# A minibinder against a spider retrotransposon gag domain

The binder covers a largely helical surface of the retrotransposon gag domain-containing protein from Araneus ventricosus. Leucine, isoleucine and phenylalanine make up much of this surface, with acidic residues alongside. The starting design has 63 residues in three helices, and the second and third make most of the contacts. All structures and binding effects here are predictions, as none of these binders has been made or tested.

Target sequence: MTLPESLQLEPFNAEVETFASYLDQLEMFFETNNVPDDKVPTVITLLLVKTFALLTNLVESVEPKDKSFQELTAILEKQLNPNTLVISERFRFHKLNQTEGESVAEFCIQLKKLSTNCEFGHLLNDSLRDRFVCGLRSETIQKKL

Starting binder sequence: SDEEYDELFNEIKDDLEEDGVELDDRIMSAIESVFNFAKRFGIRDPRIITILVLTGVLAVLLQ

Predicted structure:
């Protein structure tokens, strides 16, 4: 890295550019500096925390009466909170499969654990049942020896 | 894989519409830009992708 090493990696500022343009700049930065692909998610996460602070300040300075604006800001704050990420937790839930070596009981525990943040409400038991059936390994019958 | 990205893409679109966001050309372009970027760098974590999409959508609404 040339001096100063962090100068080229600013958080997104919606006052000066589109988000698409910012993503293009990030791509150029990662390529130019040979950032390893397994480090990119970490760098992006740090930038997004700072970007959220900037966006929150901008939202407060714009007419915040639009329900969509207020709802998206609340969702973003919630997504950055370690307690809940409903959209991503539902996605993770719907992708959860029994892993090799995992018992059926362990799989059920993982399903219940992941469902905690999915806000399924009254559909919880149906969601658990459906994912359990869909996520069982095809080789589970073979392990009944 | 492209199928996992497509599933998440559709789920995010549905959730945005439930929250009252109109999916006009500017919003859709922002979402697509995020997914192209995520595919480029192998970002598969739905949490990170969702935060990127919400950032892009808010940026469009501010303009």
């Amino acid at each position: 890295m040339t001096l100063p090493e962090s100068l080229q990696l600013e958080p997104f500022n919606a006052e000066v550019e589109t988000f698409a343009s910012y993503l293009d700049q990030l791509e150029m930065f990662f390529e130019t500096n040979n950032v390893p692909d397994d480090k990119v998610p970490t760098v992006i996460t740090l930038l997004l925390v700072k970007t959220f602070a900037l966006l929150t300040n901008l939202v407060e300075s714009v007419e915040p009466k639009d329900k969509s604006f207020q709802e998206l800001t609340a969702i973003l704050e919630k997504q950055l909170n370690p307690n809940t990420l409903v959209i991503s937790e539902r996605f993770r839930f719907h992708k959860l499969n029994q892993t090799e070596g995992e018992s059926v009981a362990e799989f059920c525990i993982q399903l219940k654990k992941l469902s905690t943040n999915c806000e399924f409400g009254h559909l919880l038991n149906d969601s658990l049942r459906d994912r359990f059936v869909c996520g069982l390994r095809s080789e589970t019958i073979q392990k009944k020896l | 894989s492209d199928e996992e990205y497509d599933e998440l893409f559709n789920e995010i679109k549905d959730d945005l519409e439930e929250d009252g966001v109109e999916l006009d050309d500017r919003i859709m372009s922002a979402i697509e830009s995020v997914f192209n970027f995520a595919k480029r760098f192998g970002i598969r974590d739905p949490r990170i992708i969702t935060i990127l999409v919400l950032t892009g959508v808010l940026a469009v609404l501010l303009q």

Each trial applies replacements to the current lead, the best design up to that point, and is compared with it. Target residues are labelled as such, and all others belong to the binder.

## The end of helix 2

Trial 1 makes the replacement F41→M, where the phenylalanine rests against target E27, F30 and V40. The modelled interaction gets much stronger, and this design becomes the current lead. M41 stays against target E27 and F30. Elsewhere, L16 gains contact with target L72, while F37 leaves target F30 and R40 loses its salt bridge to target E31. A flexible side chain may let the helices settle better than a rigid ring does.

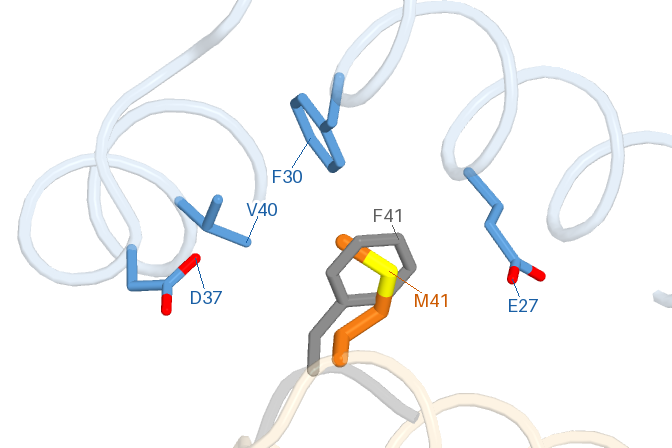
F41→M beside target E27, F30 and V40, with the old side chain in gray, the new one in orange and target residues in blue. The close-ups each come from a single predicted structure, whose polar contacts are dashed; the discussion ignores those that don't recur across predictions.

Trial 2 combines M41→Y + L54→Y. M41 touches target E27 and F30, and L54, in helix 3, touches target I75 and L76. The result is a much weaker modelled interaction, with no reliable placement of the binder. Either ring could crowd its site, but their effects cannot be separated.

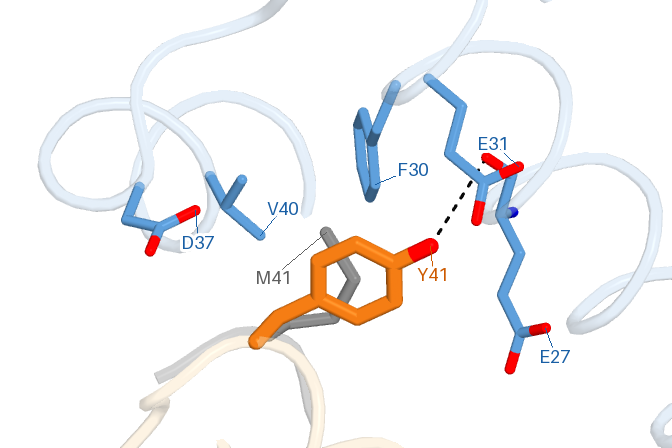
M41→Y among target E27, F30, E31 and V40.

## The turn after helix 1

Trial 3 tries D19→N + G20→R. D19 only grazes target S68, E71, L72 and I75, while the G20 backbone hydrogen-bonds to target S68. The modelled interaction is essentially unchanged, and neither replacement is kept. N19 remains peripheral, and R20 forms a salt bridge with target E71 in place of the hydrogen bond. Trading one polar contact for another at the rim may bring little net benefit.

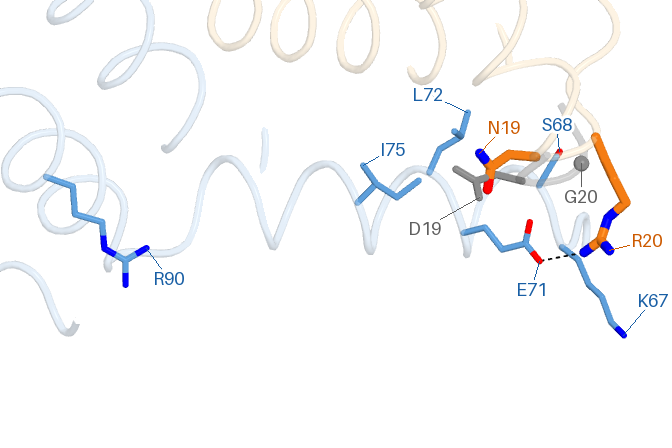
D19→N + G20→R near target S68, E71, L72 and I75.

## The contact faces of helices 2 and 3

Trial 4 pairs S33→A + I51→P. In the current lead, S33 brushes target A20 and L23, and I51 lies against target L48, L76, Q79 and L80. The modelled interaction strengthens, so both replacements are carried forward. A33 settles on target A20, while P51 retains only target Q79 and L80. D19 gains target L72, I43 loses target V40, and R47 loses both target L85 and a hydrogen bond to the target Q79 backbone. Alanine suits a helix and a small nonpolar neighbour, which could explain the gain. Proline usually strains a helix, and its share in the result is unknown.

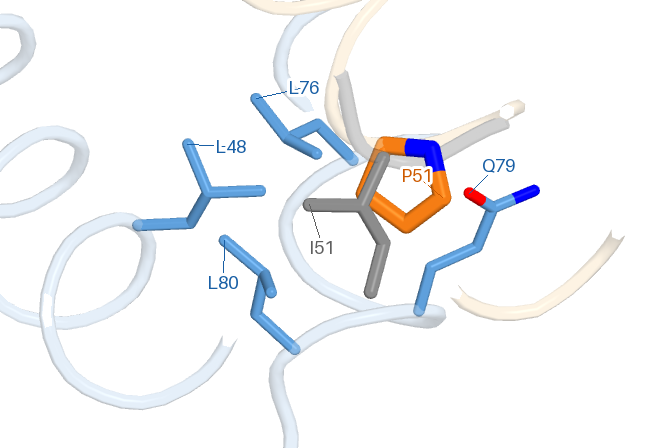
I51→P with target L48, L76, Q79 and L80.

In trial 5, P51→I + L62→F changes the proline touching target Q79 and L80 and a leucine touching target F69. The modelled interaction gets weaker, and the current lead stays. I51 regains target L48 and L76, F62 moves to target A14, E15 and L58, and Q63 hydrogen-bonds to the backbone of target A14 and E17. These additions may not make up for position 62 leaving target F69 and D19 leaving target L72.

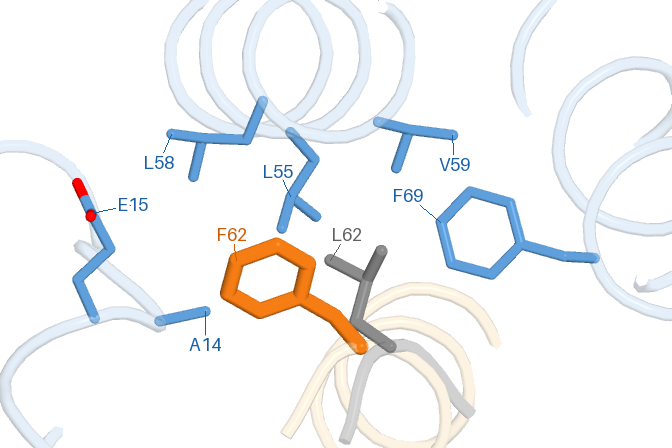
L62→F near target A14, E15, L58 and F69.

## Helix 2 and the acidic patch

Trial 6 introduces R40→F. The arginine lies along target E27 and forms salt bridges with target D24 and E27. The modelled interaction weakens sharply, and the binder's position becomes uncertain. A nonpolar ring probably suits this patch poorly because it covers carboxylates without offering them a hydrogen bond.

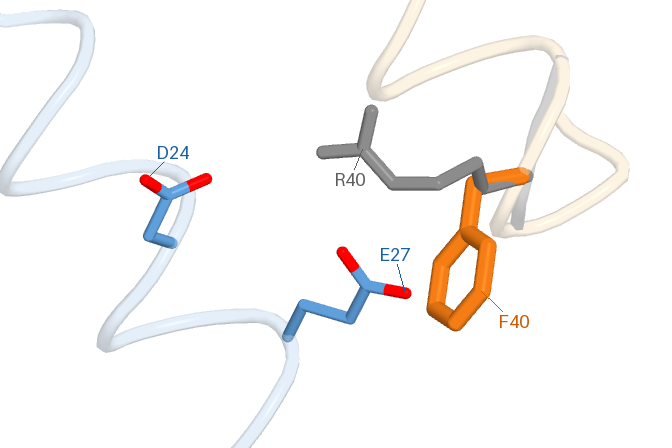
R40→F overlaid on the earlier design's pose, beside target D24 and E27.

Trial 7, A30→S + R40→N, changes an alanine with no lasting target contact and the same arginine that bridges to target D24 and E27. A stronger modelled interaction makes this the current lead. N40 rests against target E27 and hydrogen-bonds to it, while S30 still has no steady partner. A short, neutral hydrogen-bond donor appears sufficient here, although S30 could contribute indirectly.

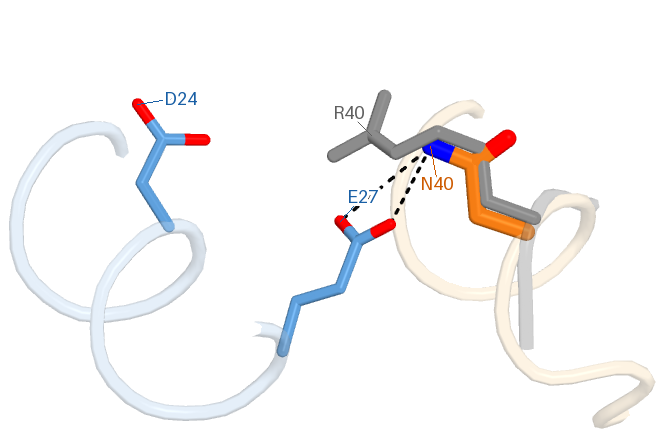
R40→N facing target D24 and E27.

Trial 8 applies A33→L + F37→L. A33 touches target A20, and F37 sits among target L23, L26, E27 and I44. The modelled interaction becomes far weaker, and no dependable arrangement emerges. Leucine may be too large at position 33, too small at position 37, or both.

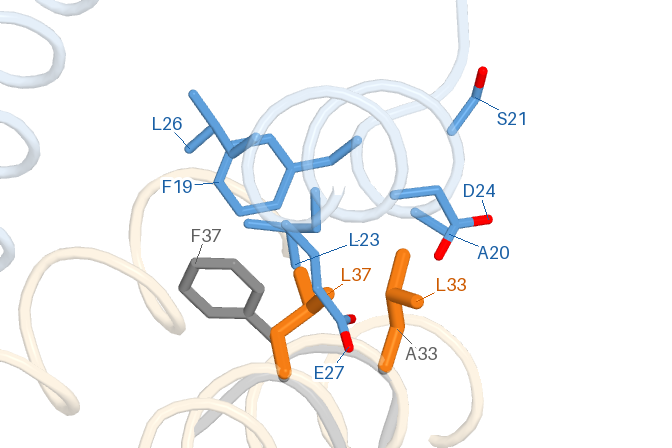
A33→L + F37→L overlaid on the earlier pose, near target A20, L23, L26 and E27.

## The C-terminal stretch and helix 2

Trial 9 makes L54→I + Q63→M. L54 contacts target I75 and L76, while the terminal Q63 has no steady partner. The pair greatly weakens the modelled interaction and leaves the binding geometry unresolved. Isoleucine branches close to the backbone and may fit the helix less well, but the nonpolar terminus could also be responsible.

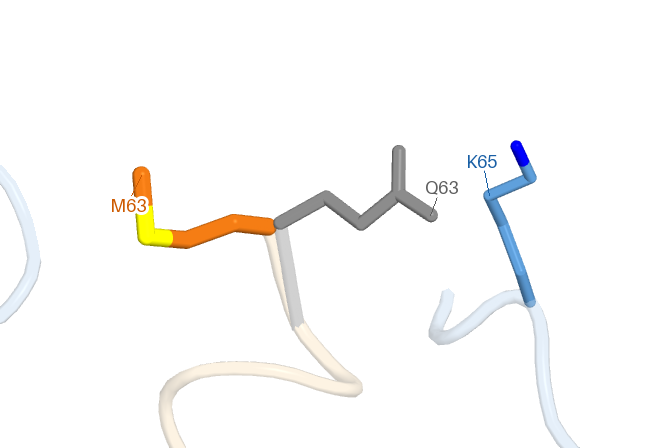
Q63→M overlaid on the earlier pose, near target K65.

In trial 10, L54→R + L62→E replaces two leucines. L54 meets target I75 and L76, and L62 now meets target L58, P64 and F69. The modelled interaction is much weaker, with no settled pose. Both replacements bring charge to hydrophobic surface, where shedding water is likely to be costly.

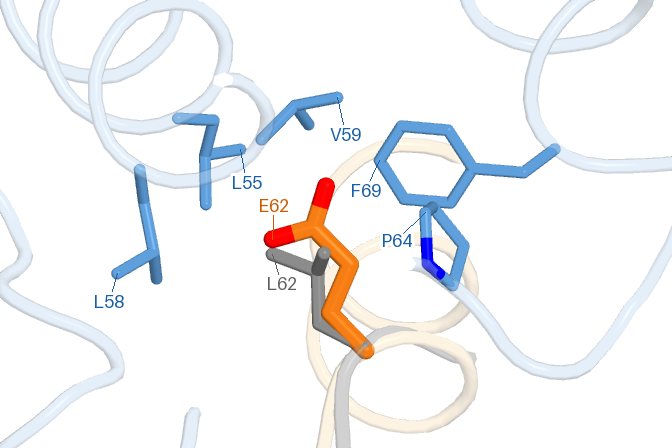
L62→E overlaid on the earlier pose, among target L58, V59, P64 and F69.

Trial 11 combines N40→H + L62→K. N40 hydrogen-bonds to target E27, and L62 covers target L58, P64 and F69. Much of the modelled interaction's strength is lost, and the binder cannot be placed with confidence. Lysine's charge may be unwelcome on that nonpolar patch, and histidine may not reproduce asparagine's hydrogen bond.

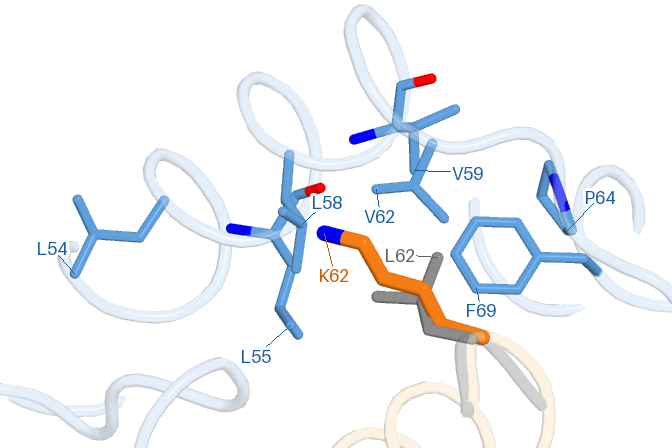
L62→K overlaid on the earlier pose, with target L58, V59, P64 and F69.

Trial 12 tries F37→Y + L62→N. F37 contacts target L23, L26, E27 and I44, and L62 contacts target L58, P64 and F69. Here the modelled interaction gets much weaker. Y37 loses target I44, and N62 only skims target V59, K65 and F69. V34, M41 and I48 also lose target L23, V40 and I44, respectively. Added polarity at one or both sites seems to loosen the wider hydrophobic packing.

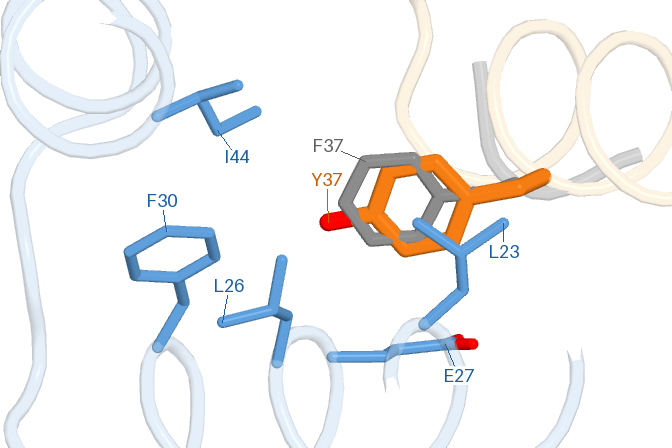
F37→Y among target L23, L26, E27, F30 and I44.

Trial 13 pairs P51→I + L58→Q. P51 now makes only glancing contact with target L48, L76, Q79 and L80, while binder L58 lies against target F69, L72 and T73. The modelled interaction weakens greatly, without a trustworthy pose. Since earlier designs dock with I51, the likelier cause is glutamine's polar amide in a mostly hydrophobic site.

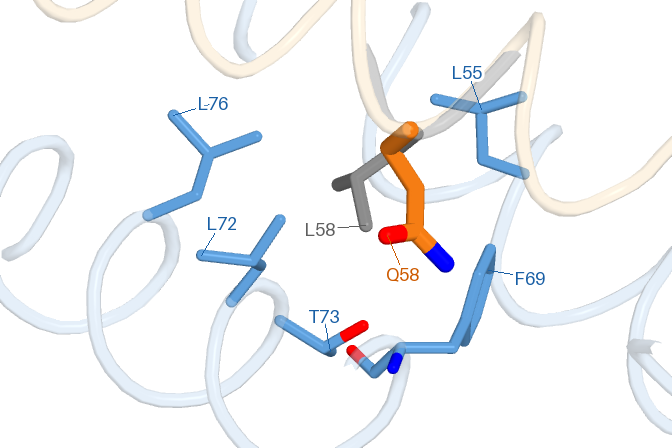
Binder L58→Q overlaid on the earlier pose, near target F69, L72 and T73.

Trial 14 changes only the terminal residue, Q63→F, where the glutamine has no persistent target contact. The modelled interaction turns out far weaker, and the binder's placement is uncertain. The contacts do not explain this result.

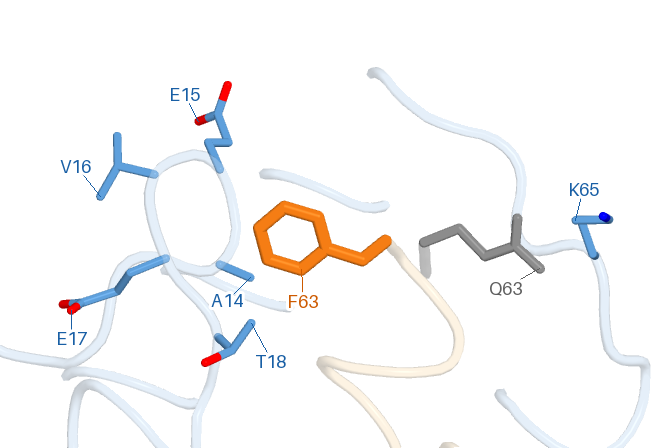
Q63→F overlaid on the earlier pose, near target A14, E15, E17 and K65.

Trial 15 applies L54→Y + Q63→V to the leucine on target I75 and L76 and the unpartnered glutamine. A much weaker modelled interaction follows, with no clear docking arrangement. Tyrosine may be too bulky at position 54, but trial 14 shows that a change at position 63 alone can cause such a loss.

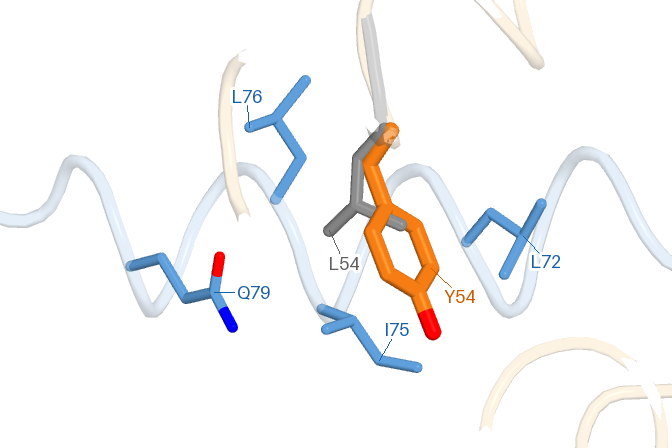
L54→Y overlaid on the earlier pose, beside target L72, I75, L76 and Q79.

## The central hydrophobic patch and its flanks

Trial 16 introduces L52→F, in helix 3, where the leucine touches target F19, I44 and L48. The modelled interaction gets far weaker. F52 keeps those partners and adds target L23 and L26. F37 gains target F30 and I43 gains target V40 and I44, while T50 loses target Q79. The added contacts do not account for the outcome, though a larger ring could strain an already filled site.

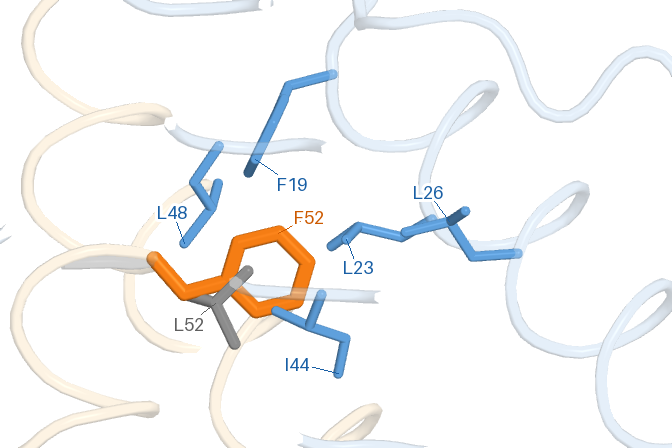
L52→F among target F19, L23, L26, I44 and L48.

Trial 17 combines L16→P + P51→M. L16, in helix 1, rests on target L72, and P51 lightly touches target L48, L76, Q79 and L80. The modelled interaction weakens steeply, leaving no reliable pose. Proline may disrupt helix 1 and its contact with target L72, although an effect of M51 cannot be excluded.

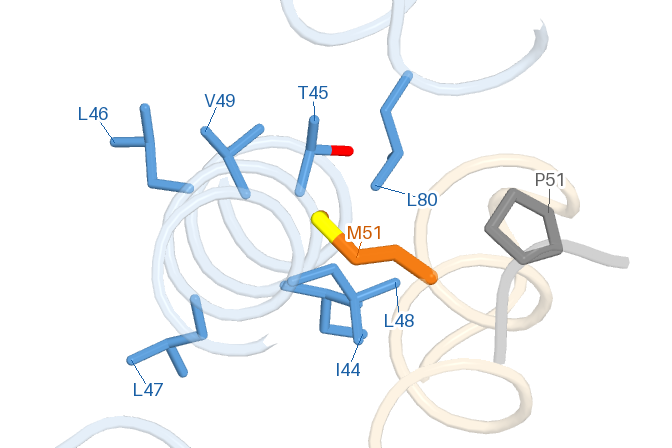
P51→M overlaid on the earlier pose, near target I44, T45, L48 and L80.

In trial 18, G56→K replaces a helix 3 glycine that just reaches target F19. This makes the modelled interaction much weaker and the binder's position indeterminate. Glycine probably leaves room for the target's ring, whereas lysine would bring both bulk and charge.

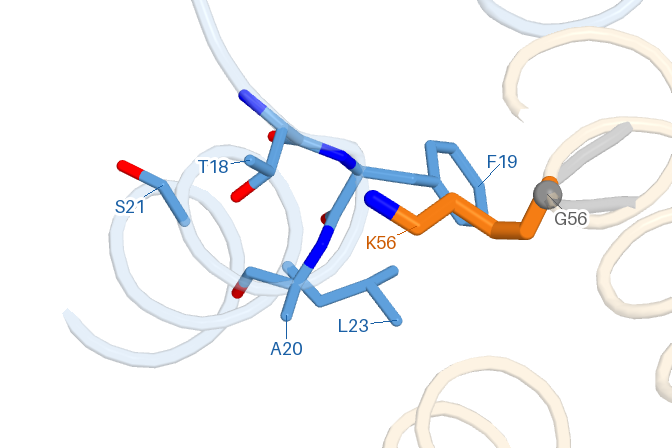
G56→K overlaid on the earlier pose, beside target F19, A20 and L23.

Trial 19 makes V34→I + L62→D. V34, in helix 2, touches target F19 and L23, and L62 touches target L58, P64 and F69. The modelled interaction is far weaker, and no convincing pose appears. Aspartate is short and charged, so it probably cannot cover the leucine's patch, and the larger I34 may add crowding.

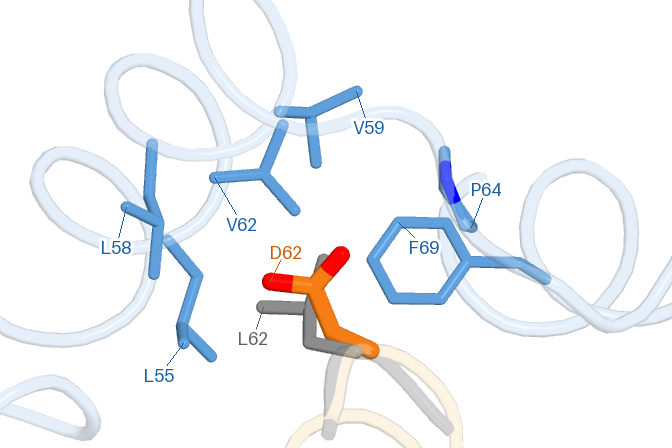
L62→D overlaid on the earlier pose, among target L58, V59, P64 and F69.

## The whole interface

The best design overall comes from trial 7 and carries A30→S + S33→A + R40→N + F41→M + I51→P. Its modelled interaction is much stronger than that of the starting design, and its interface is predicted with confidence.

Final binder sequence: SDEEYDELFNEIKDDLEEDGVELDDRIMSSIEAVFNFAKNMGIRDPRIITPLVLTGVLAVLLQ

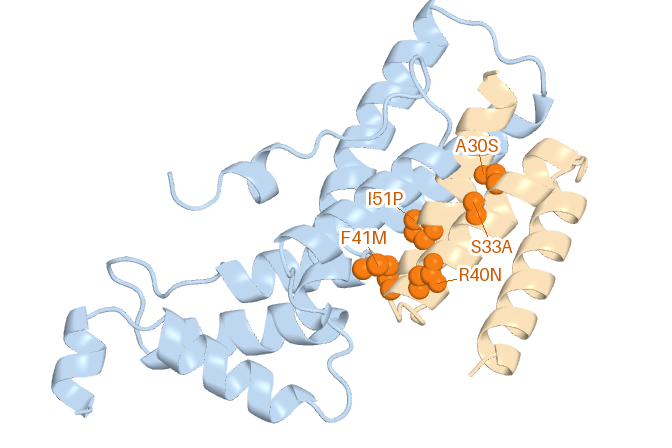
The final complex, with the target in pale blue, the binder in pale orange and side chains that differ from the start as orange spheres.

The predictions favor a closely fitted hydrophobic face on helices 2 and 3. On helix 2, that means a small A33 against target A20, V34 against target F19 and L23, and the F37 ring against target L23, L26 and I44. Flexible methionine at position 41, beside target F30, is the only improvement traced to a single replacement. Position 40 is best served by a polar side chain that can hydrogen-bond to target E27, as asparagine does.

On helix 3, the favored side chains are mostly aliphatic. I48 and L52 meet target I44, L54 meets target I75 and L76, and binder L58, L61 and L62 gather around target F69. T55 and A59 cover target F19 and F12, respectively, while L16 and V21, from helix 1 and the following loop, cover target L72. The support for keeping positions 34, 37, 54, 58 and 62 as they are comes from paired replacements, so their individual importance is less certain.

The predictions argue against charged or polar groups on this hydrophobic face, extra bulk at positions 52 and 56, and phenylalanine at positions 40 and 63. They favor side chains that match the size and polarity of each site, even over larger ones that touch more of the target.